Mutating an antibody Fv against a Burkholderiales DUF2489 protein

A helical tryptophan stands out among the aliphatic and acidic side chains at this site on the DUF2489 domain-containing protein from Burkholderiales. Nothing was measured experimentally: all structures and binding effects were computed.

Target sequence: MKKHTTHWEYVRSVRQQVVSTAQAMLDGRLSFLIGSRQLAGLRHETDITDDDADFLIFVAIDSETDAFPLGSVREHWDQRALAKLEPKIKEAEFWASTVGADACRSLIARFAE

Starting Fv: VH: QVQLVQSGAEVKKPGSSVKVSCKASGGDHKYITISWVRQAPGQGLEWMGWIILKLGIKNYAQKFQGRVIITADESSNTAYMELNSLKSEDTAVYYCAKNNMDFLSRRGSGHDYPEEIWGQGTMVTVSS VL: DIVLTQTPLSLPVSLGDQASISCRSSQSLLGFDGRNNLHWYLQKPGQSPKLLIYKASNRASGVPDRFSGSGSGTDFTLKISRVEAEDLGVYFCSQTFSLSKYTFGAGTKLELK

Numbering is sequential along each chain, with HC and LC marking the antibody's heavy and light chains. Initially, HC I57 and LC L99 lay against that tryptophan, target W95. HC Y31, L55 and F103 gathered around target L56, HC W50 met target E64, and LC F97 and S98 touched target F68.

Design 1. LC S100N left predicted affinity essentially unchanged. This CDR-L3 serine had no stable target contact, and asparagine only grazed target E91, apparently adding little. The parent sequence was kept.

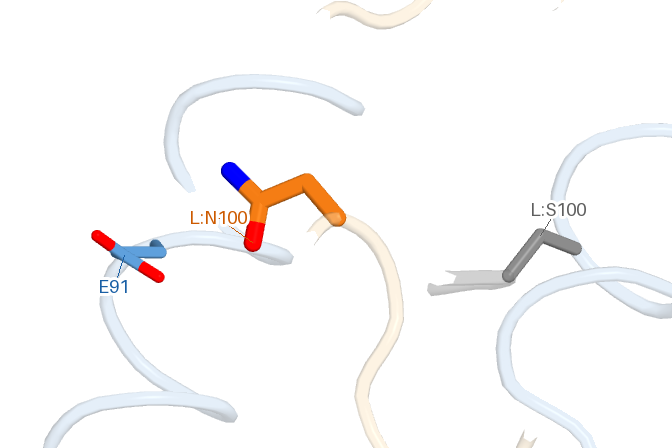
LC S100N near target E91, with the old binder overlaid on the new pose, the old side chain gray, the new one orange and the target blue. Dashes in these pictures mark polar contacts in a single prediction; the text goes by what most predictions agree on, which may be fewer bonds.

Design 2. HC I57D was computed to be strongly unfavorable and was dropped. The CDR-H2 isoleucine had nestled against target I57, W95 and V99, whereas the mutant could not be placed reliably. This nonpolar patch probably offered a carboxylate nothing to replace its surrounding water.

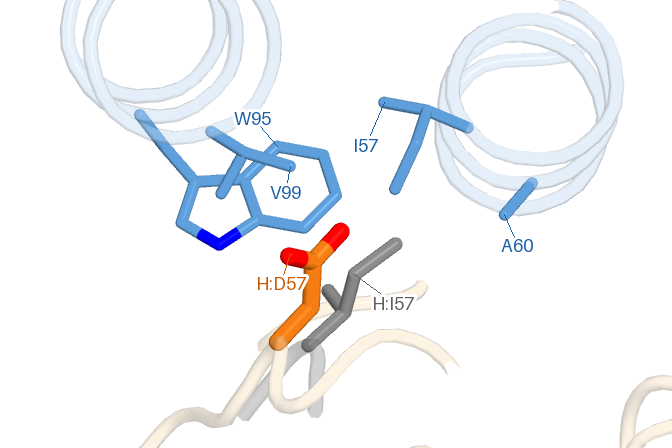
HC I57D overlaid on the earlier pose, beside target I57, A60, W95 and V99.

Design 3. HC I57M scored level with the parent sequence and was not adopted. Methionine preserved the contacts with target I57, W95 and V99 and also reached A60. The patch seemed to accept another hydrophobic shape without rewarding the extra reach.

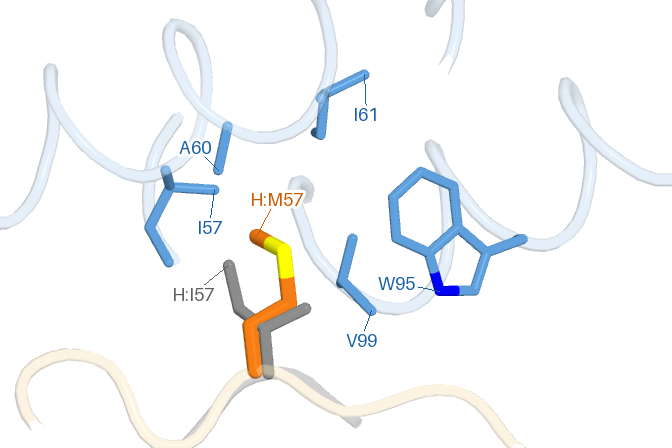
HC I57M among target I57, A60, I61, W95 and V99.

Design 4. LC F97V made little difference to predicted binding and was set aside. The CDR-L3 phenylalanine had covered target A67, F68 and L85, while valine only brushed A67. LC F32 also lost its backbone hydrogen bond to target A67. The contacts did not explain why these losses were tolerated.

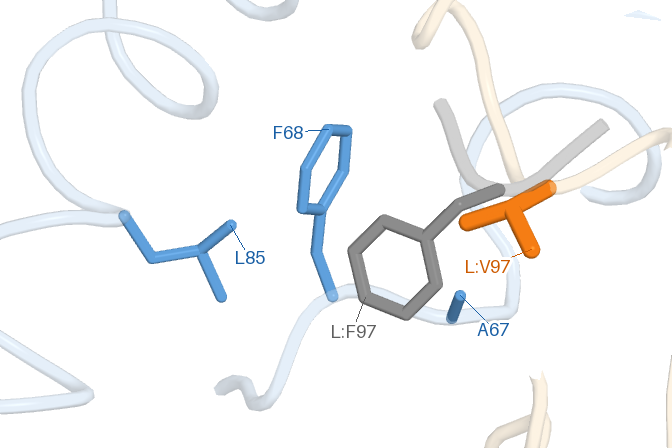
LC F97V beside target A67, F68 and L85.

Design 5. LC K101Y was computed to be neutral, so lysine stayed. Its salt bridge from CDR-L3 to target E91 gave way to a glancing tyrosine contact with target K88. A new hydrogen bond from LC S100 to target E91 may have compensated.

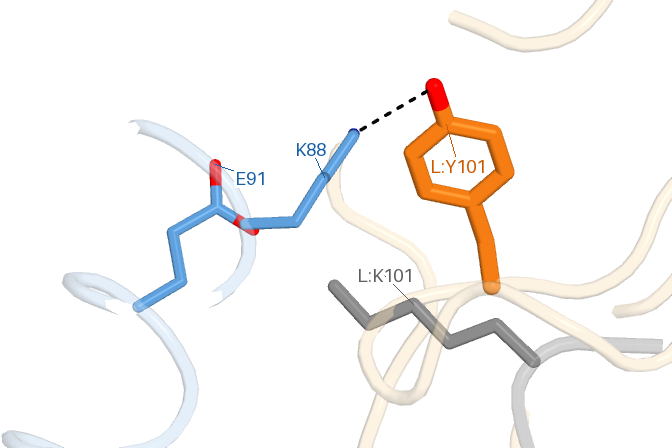
LC K101Y with target K88 and E91.

Design 6. With HC F103Y + HC R107L, both in CDR-H3, predicted affinity held steady. The ring shifted from target L56, V59 and A60 to A60 and S63. Leucine skimmed target R43 and V59, where arginine had made no lasting contact. This looked like an even exchange, and the pair was not retained.

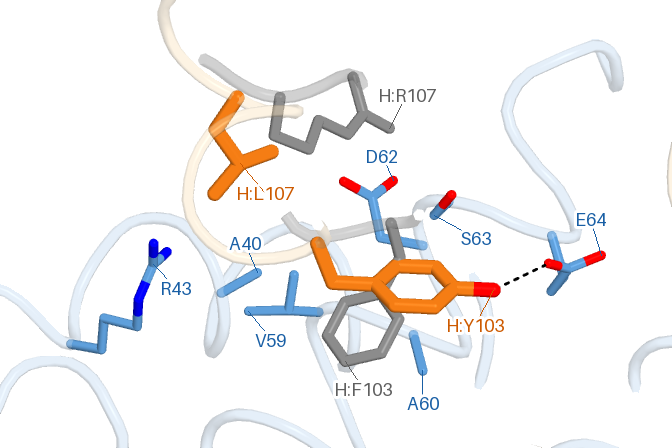
HC F103Y + HC R107L near target R43, V59, A60 and S63.

Design 7. HC I52R + LC F97Y was predicted to diminish binding and was discarded. HC I52, in CDR-H2, had lightly touched target A60, and LC F97 had rested on target A67, F68 and L85. The mutant's pose was uncertain. A long, charged arginine may have fitted poorly, but neither mutation was isolated here.

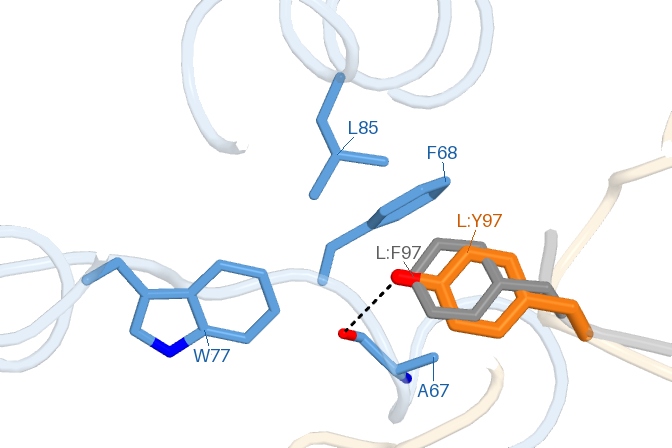
LC F97Y with target A67, F68, W77 and L85.

Design 8. LC F32Y was about as likely to bind as the parent sequence, by the model. The CDR-L1 phenylalanine had leaned on target V73 and shared a backbone hydrogen bond with A67. Tyrosine made only faint contacts with target D66, A67, P69 and V73, its hydroxyl finding no evident partner. Phenylalanine remained.

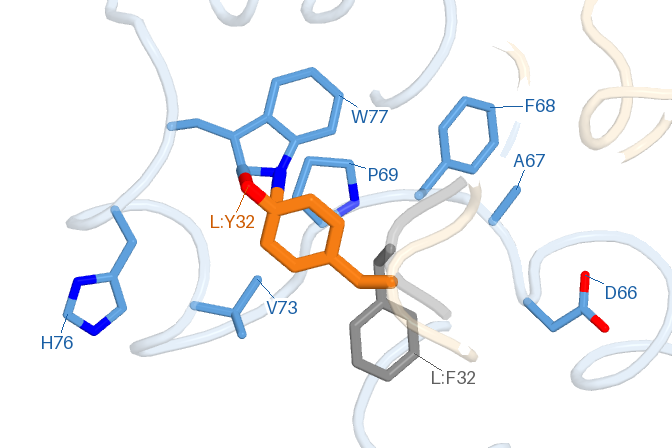
LC F32Y near target D66, A67, P69 and V73.

Design 9. LC S98Y increased predicted affinity and entered the parent sequence. Serine at this CDR-L3 position had contacted only target F68. Tyrosine also lay against target K88 and E91 and hydrogen-bonded to the latter, while LC S100 gained a backbone hydrogen bond to target E64. The larger ring probably filled space that serine had left empty.

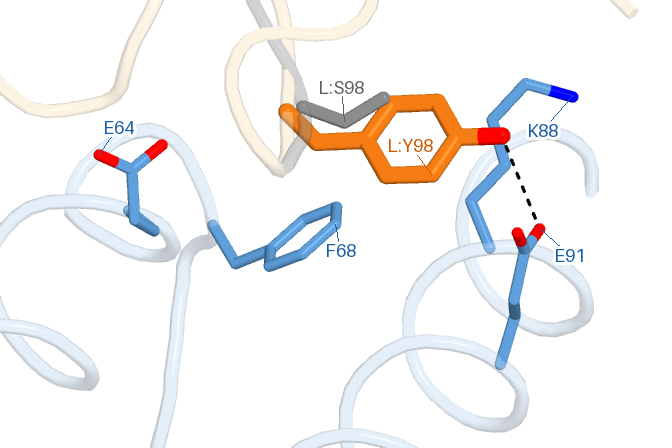
LC S98Y among target E64, F68, K88 and E91.

Design 10. HC F103S + LC L30I scored far below the parent sequence and was rejected. Serine gave up the ring's packing against target V59 and A60, and the CDR-L1 isoleucine lost a marginal contact with target W77. The backbone hydrogen bond from HC K58 to target W95 also disappeared. Removing the ring seemed the likelier cause, though the pairing left this unproven.

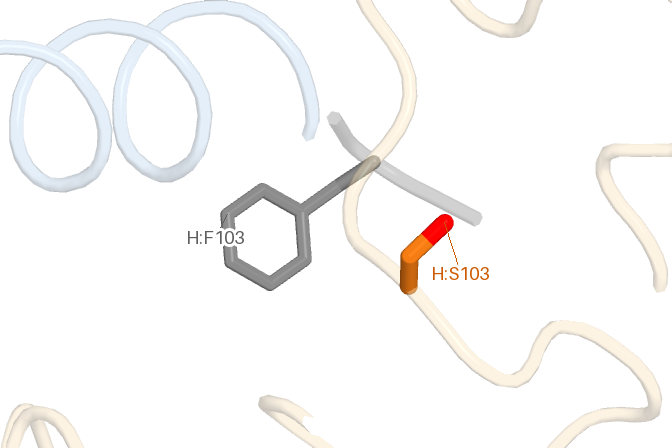
HC F103S, with the old binder overlaid on the new pose and no target residue near enough to draw.

Design 11. HC T33K was predicted to boost binding greatly and was carried forward. Threonine in CDR-H1 had made no consistent target contact, whereas lysine formed a salt bridge with target E64. Its length and positive charge apparently suited a carboxylate that the antibody already partly covered.

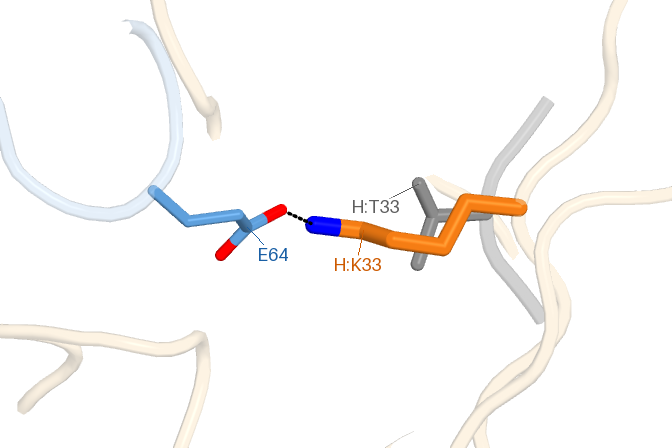
HC T33K beside target E64.

Design 12. HC F103Y + LC K101D was computed to be favorable and became the parent sequence. Tyrosine still met target A60 but exchanged packing on S63 for a hydrogen bond to E64. Aspartate gave up the salt bridge to target E91 and settled against the oppositely charged K88, from which LC I2 and Q27 withdrew. HC K33, L104 and R106 gained packing on target E64, D51 and V59, respectively. Neither mutation could be credited alone, and HC F103Y had also appeared in the neutral design 6.

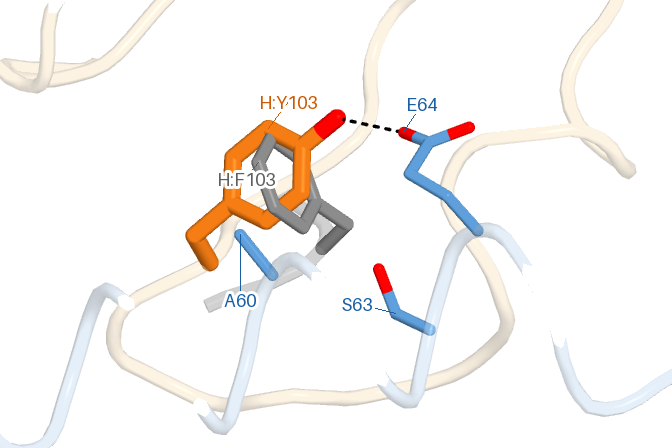
HC F103Y with target A60, S63 and E64.

Design 13. HC Y31S + HC L55S sharply decreased predicted affinity and was dropped. The CDR-H1 tyrosine had covered target L56, and the CDR-H2 leucine both L56 and I57. The serines retained only a weak touch from HC S55 to target I57. Other contacts rearranged, with HC K54 moving onto target L56 and HC I57 leaving target V99. Small polar residues probably shielded this hydrophobic surface poorly, though their separate costs were unknown.

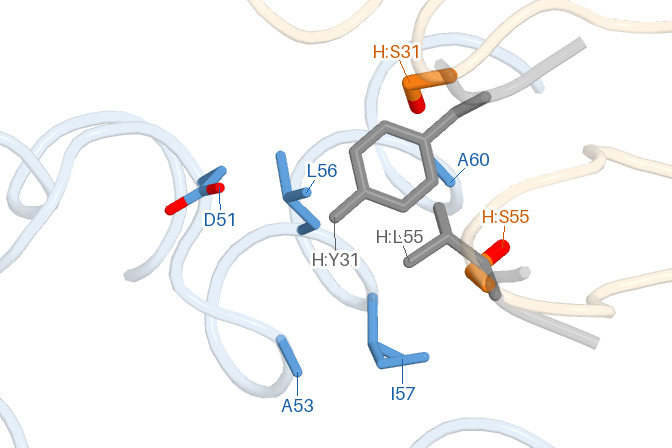
HC Y31S + HC L55S near target D51, A53, L56 and I57.

Design 14. HC I57L + HC L104A was less likely to bind, by the model, and was not kept. Leucine maintained the contacts with target I57, W95 and V99. Alanine in CDR-H3 preserved a backbone hydrogen bond to target R43 but no longer reached D51 or L56. Packing on target E64 and F68 also thinned elsewhere. The shortened side chain was the more plausible cause, although altered branching at HC 57 could have contributed.

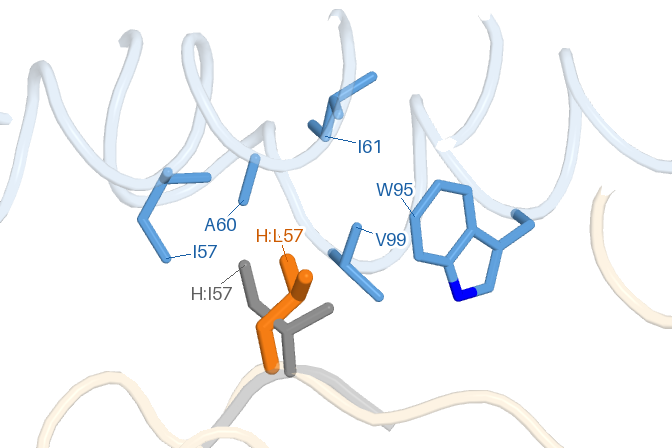
HC I57L among target I57, A60, I61, W95 and V99.

Design 15. LC F97Y, now alone, scored on a par with the parent sequence, which stayed in place. Either ring rested on target A67. This tolerance pointed toward HC I52R as the liability in design 7, although the background had since changed.

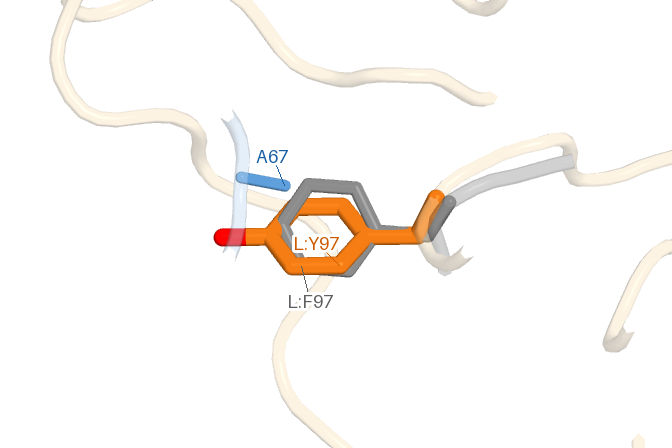
LC F97Y beside target A67.

Design 16. HC Y103K was computed to be highly unfavorable, and tyrosine was retained. Lysine gained a salt bridge to target D66, packing on S63 and a backbone hydrogen bond to R43, but surrendered the A60 contact and E64 hydrogen bond. The packing that HC K33, L104 and R106 had gained in design 12 vanished too. As in design 10, this position appeared to need a ring over target A60.

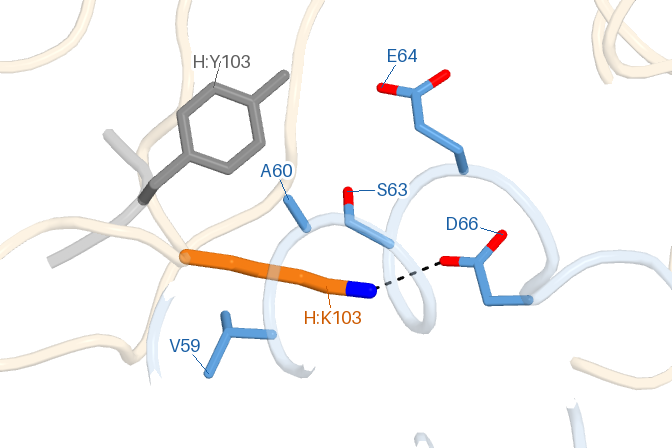
HC Y103K near target A60, S63, E64 and D66.

Design 17. HC K33Q was predicted to diminish binding severely and was rejected. Glutamine scarcely reached target E64, where lysine had both packed and formed a salt bridge. HC L104 and R106 lost packing, and HC R107 approached the like-charged target R37. With threonine and glutamine both far behind lysine, positive charge probably mattered more than polarity alone.

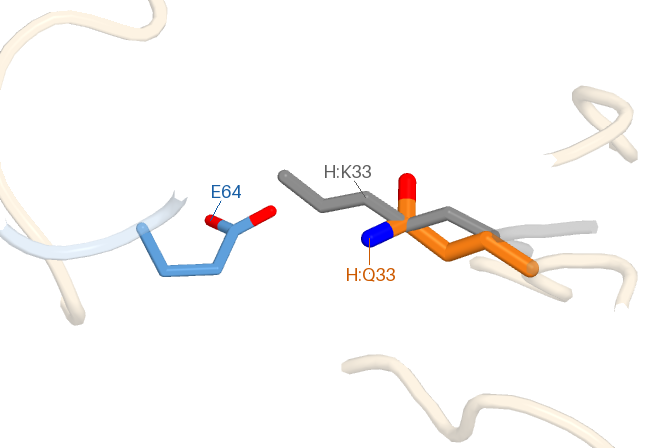
HC K33Q beside target E64.

The best sequence was design 12, carrying HC T33K + HC F103Y + LC S98Y + LC K101D. It scored far above the start, with a confidently modelled interface.

Final Fv: VH: QVQLVQSGAEVKKPGSSVKVSCKASGGDHKYIKISWVRQAPGQGLEWMGWIILKLGIKNYAQKFQGRVIITADESSNTAYMELNSLKSEDTAVYYCAKNNMDYLSRRGSGHDYPEEIWGQGTMVTVSS VL: DIVLTQTPLSLPVSLGDQASISCRSSQSLLGFDGRNNLHWYLQKPGQSPKLLIYKASNRASGVPDRFSGSGSGTDFTLKISRVEAEDLGVYFCSQTFYLSDYTFGAGTKLELK

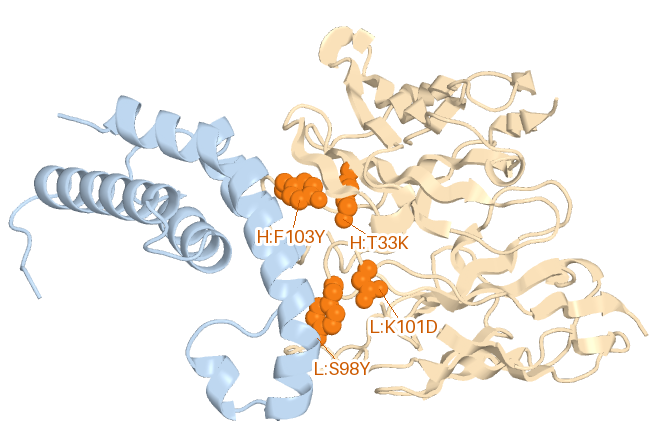
The final complex, with the target pale blue, the Fv pale orange and the mutated side chains as orange spheres.

The predictions favored a binder that paired target E64 with lysine at HC 33 and covered target A60 with an aromatic ring at HC 103, where tyrosine could also hydrogen-bond to that glutamate. They favored hydrophobic bulk at HC 57 against target I57, W95 and V99 and, judging from paired mutations, at HC 31, 55 and 104 around target L56. Tyrosine was preferred to serine at LC 98, where it finally lay on target A67, F68 and L85 without its earlier hydrogen bond. LC 32, 97, 100 and 101 were more permissive. The changes to avoid were aspartate at HC 57, loss of charge at HC 33, shrinking the side chains around target L56, possibly arginine at HC 52, and giving up the HC 103 ring, even for a new salt bridge.